# Substitutions in a minibinder against a cupin domain-containing protein

The surface covered by the binder lay along a β-strand near the amino terminus of the target, a cupin domain-containing protein from Actinomycetes. It offered backbone groups for strand pairing, several arginines, and a largely hydrophobic patch on neighbouring strands. The binder was a 92-residue minibinder.

Target sequence, possibly one domain of the full protein: MDASDGRRTAVYRIEAQPGEPRLSEAHMPRTAEHLMIGAGRALAGPAGEPVELGPGDYLTHPGDAPHVFQALEPGTSAVIVMEHR

Starting binder sequence: SLLDELDFEVVVVRIREPDGTVWIVIDITQGDDPEDIVEEILDQFGDDFEEEVSIFRIRFSALFDFLLEELGDEDIAEKVFDIVEDRYEEAQ

In silico complex, binder last:
């Protein structure tokens, strides 16, 4: 179980509507999230310092802290990659 | 050319949740029994196993096309593929 760290990549495909932020609790230690916006606009990142992203924007942040994702437009789409280091 | 690298099989588990979220778990473990890899991945998501689950055994050389089809965005698929490729190279 422990030896499989770093060999798995989890990819989340999200389609979201504005109005309700998606709040994520801290993940396992030694994790990183990569966030890519496909369409629309979103506010995303560590809960204390989120940033606004648009199509084609990329954000990475440590996954071991609370973080937020909130669509700012209808039809916002994003992909999140969770990688274990 | 040294671009003729080993082409290996990866295990991909796709899980579709009721809220529309799609998880694509890519495991690049080599030499392990694919059934054991799938079982471990499903244990991680076991409480949500009521979702639609699909299992794919594909060649690493076909992974980009798979990601492009699943994610629908070429730039995103490329970035995801690069992340997985970097993990493979680090495991060598």
């Amino acid at each position: 179980m422990d030896a499989s760290d770093g060999r798995r990549t989890a990819v989340y495909r999200i389609e979201a509507q504005p109005g309700e932020p998606r709040l994520s609790e801290a993940h396992m230690p030694r994790t990183a999230e990569h966030l890519m916006i496909g369409a629309g606009r979103a506010l995303a990142g560590p809960a204390g310092e989120p940033v606004e992203l648009g199509p084609g924007d990329y954000l990475t942040h440590p996954g071991d802290a609370p973080h937020v994702f909130q669509a700012l437009e209808p039809g916002t789409s994003a992909v999140i990659v969770m990688e274990h280091r | 050319s040294l671009l003729d690298e080993l082409d290996f099989e990866v295990v991909v588990v796709r899980i579709r949740e009721p809220d529309g979220t799609v998880w694509i778990v890519i495991d690049i473990t080599q030499g392990d029994d694919p059934e054991d890899i799938v079982e471990e991945i499903l244990d991680q998501f076991g409480d949500d196993f009521e979702e639609e689950v699909s299992i794919f055994r594909i060649r690493f050389s076909a992974l980009f096309d798979f990601l492009l089809e699943e994610l629908g965005d070429e730039d995103i698929a490329e970035k995801v593929f690069d992340i997985v490729e970097d993990r493979y190279e680090e495991a060598q």

All structures and binding effects described here were computed, and none is an experimental observation.

In the starting design, Val22, Ile24, Ile26 and Ile28 of the binder's second strand formed backbone hydrogen bonds with target Arg13, Val11, Thr9 and Arg7, respectively. Binder Asp27 and Glu40 made salt bridges to target Arg8, while the second and third helices together covered target His34, Met36, Val79 and Val81. Each step was compared with the parent, the best design up to that point.

## Step 1: isoleucine 76 to methionine, lysine 79 to isoleucine

When Met76 and Ile79 were introduced, predicted binding held steady, and the parent was kept. In the third helix, Met76 retained the packing against target Met36 and Val79 and also reached His34, Tyr58 and Val81. Binder residue 79 stayed on target Tyr58 but exchanged Met36 for His34. Binder Ile83 meanwhile lost target His34 and Val81, so packing was apparently redistributed with little net gain.

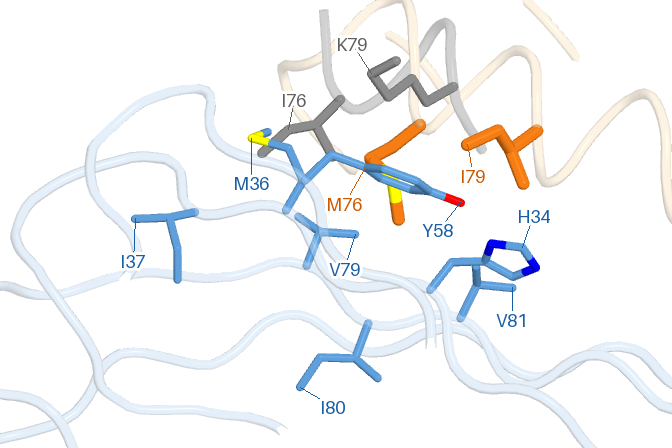
Isoleucine 76 to methionine and lysine 79 to isoleucine (old side chains gray, new orange), with target His34, Met36, Tyr58, Val79 and Val81 (blue). In every panel, a dashed line is a polar contact in that particular model; a bond that most other predictions lack is treated as absent in the text.

## Step 2: glutamate 40 to leucine, glutamine 44 to asparagine

Where Leu40 and Asn44 were placed in the first helix, predicted affinity slipped, and neither was retained. Leucine touched target Met1 but could not replace the glutamate's salt bridge to target Arg8, and the shorter asparagine lost a marginal contact with that arginine. The missing charge pair was a plausible cause, although the substitutions were not separated.

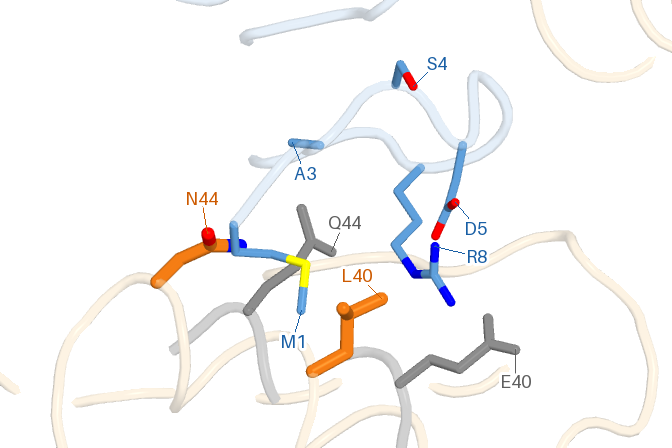
Glutamate 40 to leucine and glutamine 44 to asparagine, with target Met1 and Arg8.

## Step 3: isoleucine 26 to alanine

Following the change of isoleucine 26 to alanine, the modelled complex was more stable, and this design became the parent. The binder's second strand slid by two residues, so that position 26 paired with target Val11 instead of Thr9. In this new register, or alignment of the strands, binder Val22, Ile24 and Ile28 paired with target Glu15, Arg13 and Thr9.

Binder Glu17 gained a salt bridge to target Arg22, and binder Asp19 and Thr21 reached target Gln17. Because backbone bonds do not involve the side chain, alanine probably acted indirectly, its small size making this alignment more comfortable.

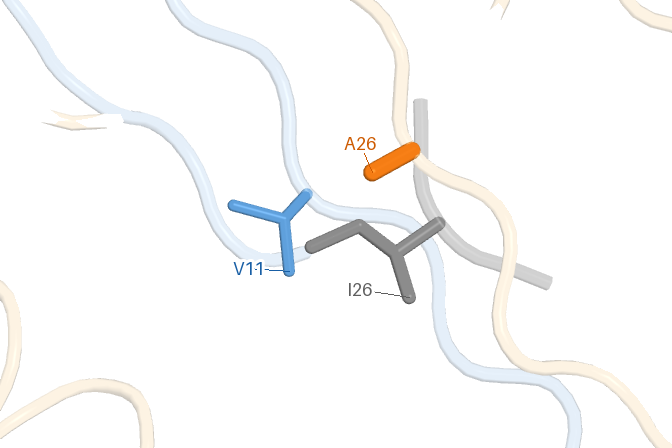
Isoleucine 26 to alanine beside target Val11, with the old binder superposed on the new pose.

## Step 4: aspartate 32 to asparagine, glutamine 44 to asparagine

The complex bearing Asn32 and Asn44 was predicted to be looser than that of the Ala26 parent, which was kept. Loop residue 32 made no lasting target contact in either form. Binder Gln44 had rested against target Tyr12 and hydrogen-bonded to it, whereas asparagine, one methylene shorter, scarcely reached it. Insufficient reach may explain the loss, though removing the loop's charge could have contributed.

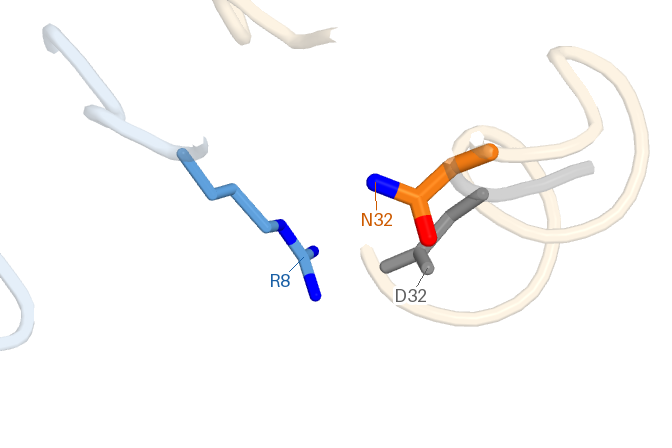
Aspartate 32 to asparagine, with target Arg8.

## Step 5: threonine 21 to lysine

Changing threonine 21 to lysine was predicted to strongly disfavor complex formation, and the substitution was discarded. Early in the second strand, the threonine had packed against target Ile14 and hydrogen-bonded to target Arg22 and the Gln17 backbone. Lysine gave up these contacts and brought a positive charge near that arginine, suggesting repulsion as well as a poorer fit.

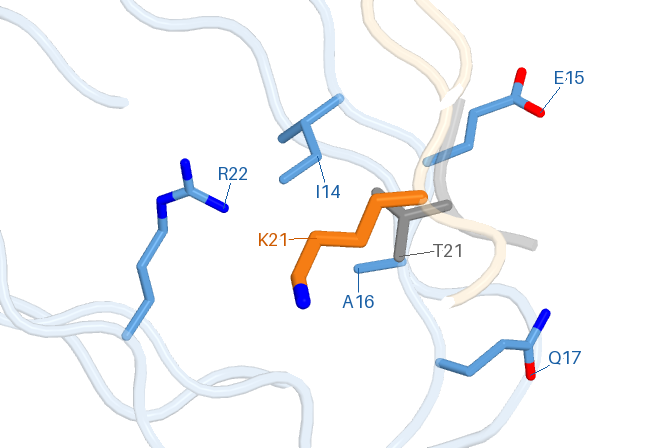
Threonine 21 to lysine, with target Ile14, Gln17 and Arg22.

## Step 6: aspartate 32 to phenylalanine, lysine 79 to histidine

Introducing Phe32 and His79 gave much looser predicted binding, so the parent stood. Previously, binder Lys79 had lain against target Met36, and binder Asp32 had no regular partner. The variant could not be placed on the target with confidence, so its contacts offered no explanation.

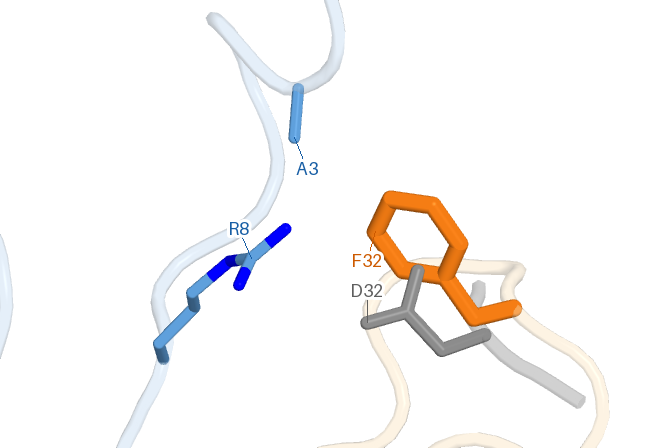
Aspartate 32 to phenylalanine near target Ala3 and Arg8, with the variant superposed on the parent's pose.

## Step 7: isoleucine 28 to leucine

Where isoleucine 28 was changed to leucine, computed affinity fell, and isoleucine was retained. This strand position lost its backbone pairing with target Thr9, the binder shifted, and the distant salt bridge from binder Glu17 to target Arg22 disappeared. Isoleucine branches at its β-carbon and generally suits strands better than leucine does, which may explain why two isomers behaved differently.

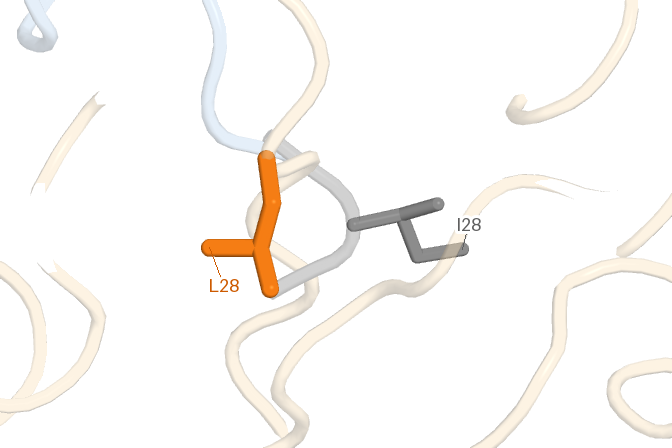
Isoleucine 28 to leucine, with the old binder superposed on the new pose and no target residue near enough to draw.

## Step 8: glutamate 90 to glutamine

Following the change of glutamate 90 to glutamine, the modelled complex was about equally stable, and the parent was unchanged. Neither side chain, near the end of the third helix, engaged the target consistently, so the charge seemed to matter little in this design.

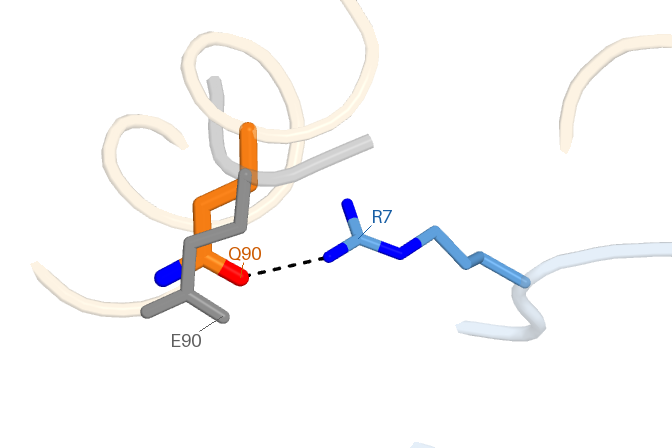
Glutamate 90 to glutamine, with target Arg7.

## Step 9: aspartate 19 to histidine, isoleucine 83 to glutamine

The complex bearing His19 and Gln83 was expected to be far looser than the parent's, and both were dropped. Binder residue 83 left target His34 and Val81 to hydrogen-bond with Thr9 and touch Glu83. Loop residue 19 traded packing against target Gln17 for a backbone bond with Glu15.

The strand adopted another register, pairing binder Thr21 and Trp23 with target Arg13 and Val11, and binder Glu17 lost its salt bridge. The new hydrogen bonds apparently did not repay the loss of hydrophobic packing and of the parent's alignment.

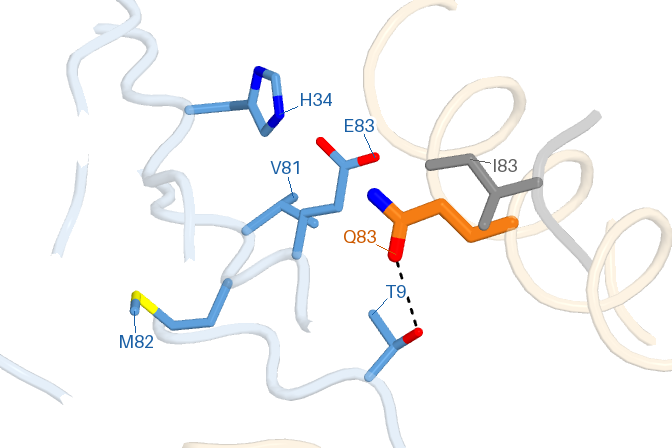
Isoleucine 83 to glutamine near target Thr9, His34, Val81 and Glu83, with the old binder superposed on the new pose.

## Step 10: threonine 21 to arginine, leucine 71 to aspartate

Together, Arg21 and Asp71 strongly disfavored complex formation in the prediction, and neither was kept. Binder Arg21 touched target Ala16 and Arg22 but lost the threonine's hydrogen bonds and, like lysine, set positive charges side by side. In the second helix, Leu71 had covered target Val11 and Val79, whereas aspartate only grazed target Arg13. Both repulsion and lost hydrophobic cover were plausible costs.

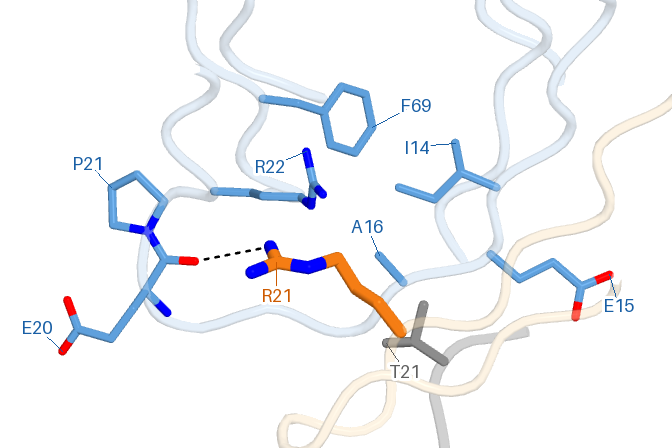
Threonine 21 to arginine, with target Ile14, Ala16 and Arg22.

## Step 11: threonine 29 to asparagine

When asparagine replaced threonine 29, predicted binding loosened, and the parent remained. The threonine had packed against target Arg8 and hydrogen-bonded to the target Thr9 backbone. Asparagine bonded to target Arg7 instead, and the binder moved, losing contacts with target Gln17 and Arg22. As at position 28, a β-branched residue may have helped hold the strand in place.

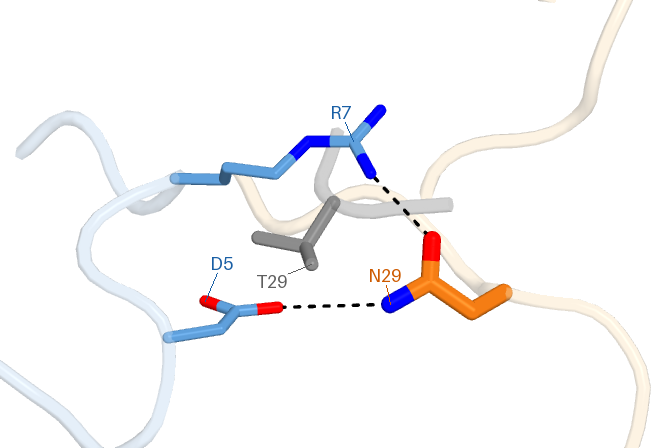
Threonine 29 to asparagine near target Asp5 and Arg7, with the old binder superposed on the new pose.

## Step 12: threonine 21 to glutamate, valine 22 to serine

Where Glu21 and Ser22 were installed, predicted affinity slipped, and the pair was set aside. Glutamate left target Ile14 but kept the bond to the Gln17 backbone and formed a salt bridge with Arg22. Serine preserved the valine's backbone pairing with target Glu15, while binder Asp19 and Thr29 lost contacts. A complementary charge was therefore not enough in this combination, perhaps because both substitutions removed strand-favoring side chains.

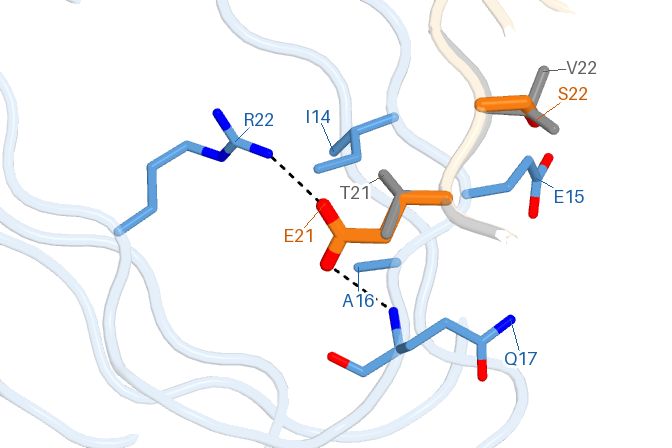
Threonine 21 to glutamate and valine 22 to serine, with target Ile14, Glu15, Gln17 and Arg22.

## Step 13: glutamate 17 to isoleucine, isoleucine 24 to arginine

The combination of Ile17 and Arg24 was computed to disfavor complex formation severely and was discarded. Isoleucine in the first strand abolished the salt bridge to target Arg22. Binder residue 24 lost its backbone pairing and packing with target Arg13, lying instead against target Ala10 and near the like charge of Arg8. Both substitutions made the binder more positive, which probably suited this arginine-rich surface poorly.

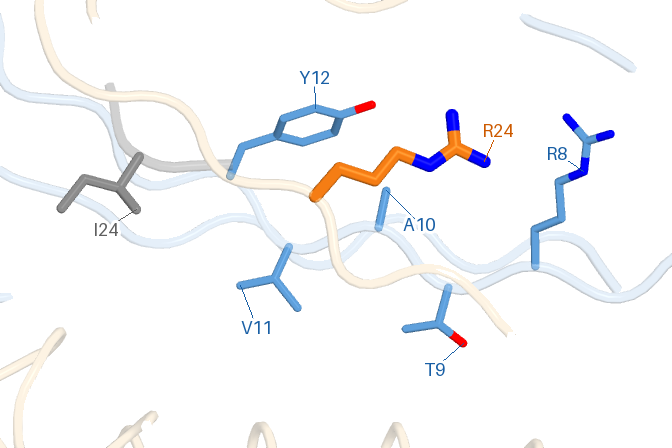
Isoleucine 24 to arginine near target Arg8 and Ala10, with the old binder superposed on the new pose.

## Step 14: alanine 26 to lysine, glutamate 70 to lysine

Introducing Lys26 and Lys70 made predicted binding much looser, and the parent was retained. Both positions kept their backbone hydrogen bonds, to target Val11 and Arg13 respectively, so these did not explain the decline. Elsewhere, binder Ile24 stopped packing against target Arg13, and binder Thr29 lost target Arg8 and Thr9. Bulk at position 26 or the added positive charge may have been responsible.

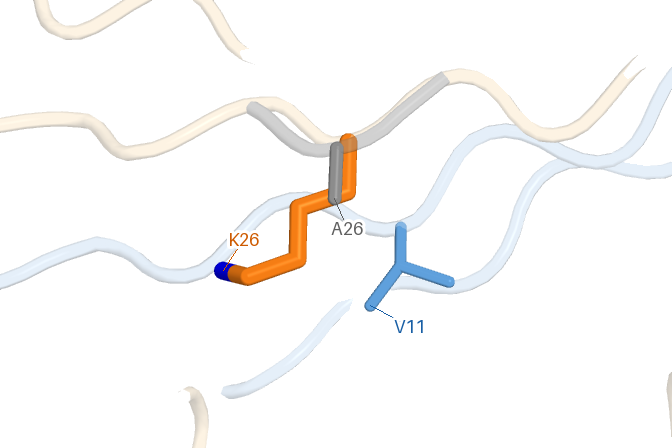
Alanine 26 to lysine, with target Val11.

## Step 15: valine 22 to glutamine, isoleucine 28 to histidine

Following the introduction of Gln22 and His28, the modelled complex was less stable, and neither was carried forward. Their predecessors had paired with the backbone of target Glu15 and Thr9. Glutamine instead packed against and hydrogen-bonded to target Tyr12, while histidine found no steady partner. The strand fell into the register of step 9, again suggesting that β-branched residues supported the parent's alignment.

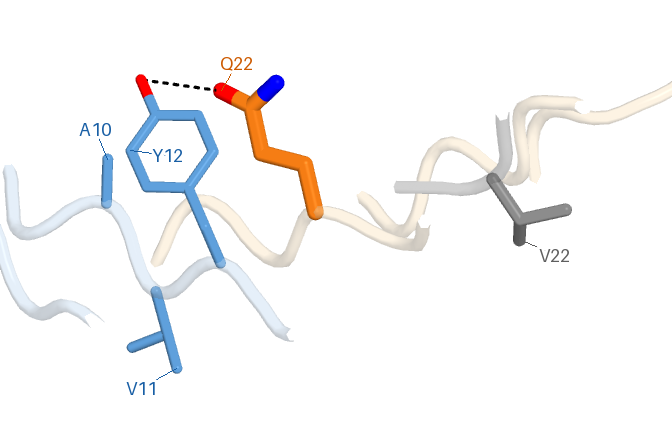
Valine 22 to glutamine near target Ala10, Val11 and Tyr12, with the old binder superposed on the new pose.

## Step 16: threonine 29 to tryptophan

The complex bearing tryptophan in place of threonine 29 was predicted to be looser, so threonine stayed. Tryptophan still lay against target Arg8 but lacked the hydrogen bond to the target Thr9 backbone. Binder Glu70 also lost its bond to target Arg13, and binder Val80 its contact with target Met36, hinting that the large ring disturbed the seating of the helices.

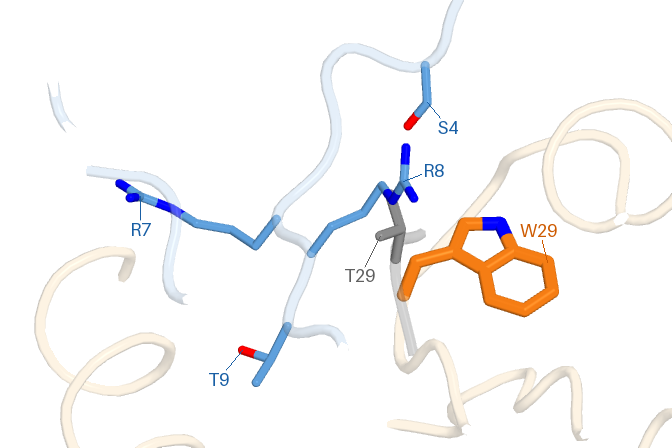
Threonine 29 to tryptophan, with target Arg7, Arg8 and Thr9.

## Step 17: aspartate 27 to alanine, lysine 79 to arginine

Together, Ala27 and Arg79 were predicted to leave complex formation essentially unaffected, and the parent was kept. Alanine only brushed target Ala10, where aspartate had packed, while arginine kept target Met36 and added Tyr58. Binder Tyr88 gained a bond to the target Arg7 backbone, and binder Thr21 lost its hydrogen bonds. Gains and losses apparently balanced, implying that those threonine bonds were not indispensable.

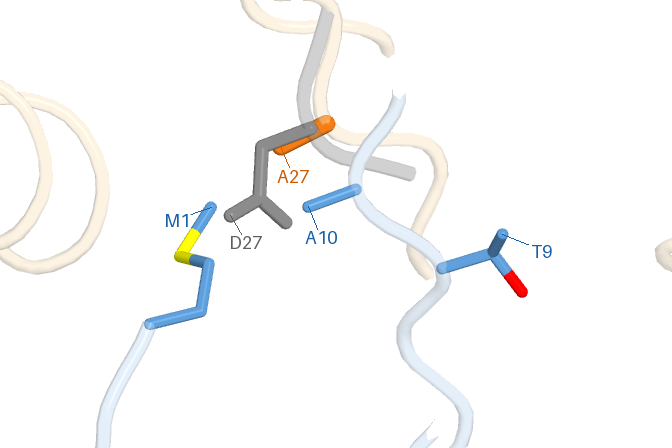
Aspartate 27 to alanine, with target Met1, Thr9 and Ala10.

## Step 18: aspartate 32 to glutamate, arginine 87 to tyrosine

When Glu32 and Tyr87 were introduced, predicted binding tightened, and this design became the parent. In the third helix, Arg87 had formed a salt bridge with target Glu83 but sat close to target Arg7 and Arg85. The neutral tyrosine packed against target Arg7 to Thr9 and Glu83 to Arg85, and hydrogen-bonded to the backbones of target Arg8 and His84.

In the loop, the longer Glu32 reached target Gly6, where aspartate had made no lasting contact. Binder Gln30 extended the strand pairing to target Arg7, although binder Thr29 lost its hydrogen bond. Relief of repulsion and broader packing offered a likely explanation, but neither substitution was tested alone.

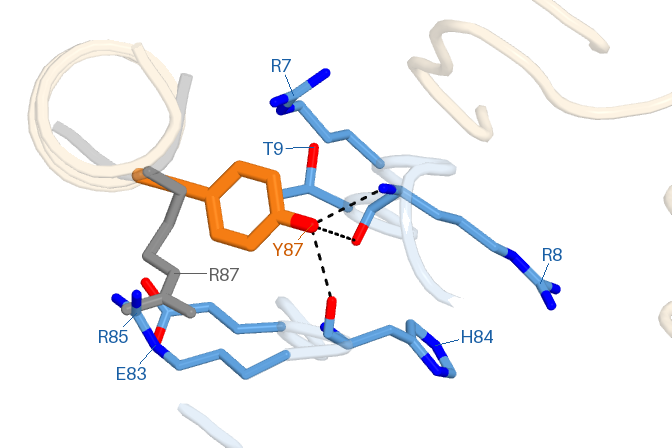
Arginine 87 to tyrosine, with target Arg7, Arg8, Thr9, Glu83, His84 and Arg85.

## Step 19: isoleucine 24 to valine, threonine 29 to asparagine

Where Val24 and Asn29 were placed in the new parent, predicted affinity dropped sharply, and both were rejected. Binder residue 24 left target Arg13 for Arg8, and residue 29 lost its contact with target Arg8. The strand took the register of steps 9 and 15, and binder Glu17 lost its salt bridge. Asn29 alone had been unfavorable in step 11, but the valine's share remained unknown.

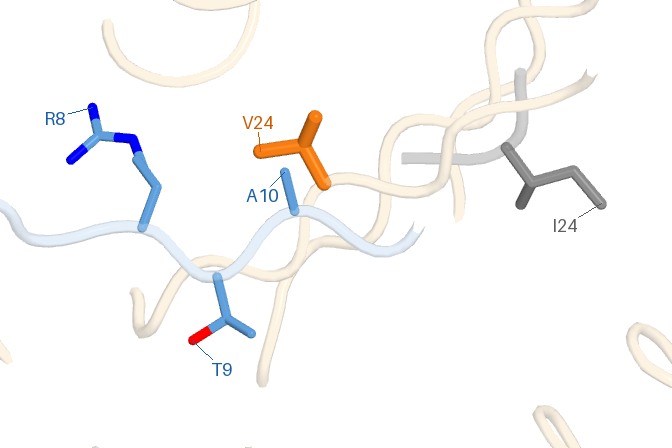
Isoleucine 24 to valine near target Arg8, Thr9 and Ala10, with the old binder superposed on the new pose.

## The final design

The best design was that of step 18, which carried isoleucine 26 to alanine, aspartate 32 to glutamate and arginine 87 to tyrosine. It was predicted to bind far better than the starting design, and its interface was modelled with confidence.

Final binder sequence: SLLDELDFEVVVVRIREPDGTVWIVADITQGEDPEDIVEEILDQFGDDFEEEVSIFRIRFSALFDFLLEELGDEDIAEKVFDIVEDYYEEAQ

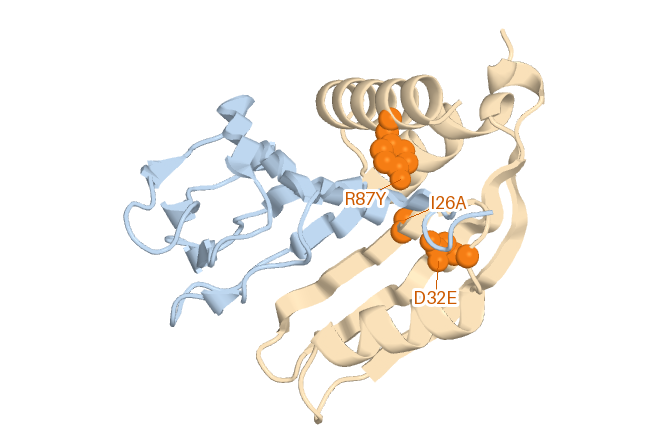
The final complex, with the target pale blue, the binder pale orange and the side chains that differ from the start as orange spheres.

## What the target wanted from a binder

The predictions favored a strand in one particular register, with binder residues 22, 24, 26, 28 and 30 paired to target Glu15, Arg13, Val11, Thr9 and Arg7. They preferred a small alanine at binder position 26 and β-branched side chains at 21, 28 and 29. Binder Val22 and Ile24 were also best left alone, although they were changed only in pairs. Even isoleucine 28 to leucine displaced the binder.

Beside the strand, the favored design kept hydrophobic Leu71, Ile76, Val80 and Ile83 over target Val11, His34, Met36, Val79 and Val81. Acidic binder residues 17 and 40 met target Arg22 and Arg8, and binder Gln44 was long enough to reach target Tyr12. A neutral aromatic able to hydrogen-bond at binder position 87, together with glutamate at 32, was preferred to the original pair. Binder positions 27, 76, 79 and 90 tolerated some substitutions without benefit.

The predictions argued against adding positive charge near the target's arginines, most clearly at binder position 21, and, on the evidence of paired substitutions, against polar residues at 71 and 83. New hydrogen bonds gave no predicted advantage when they came at the expense of the favored register.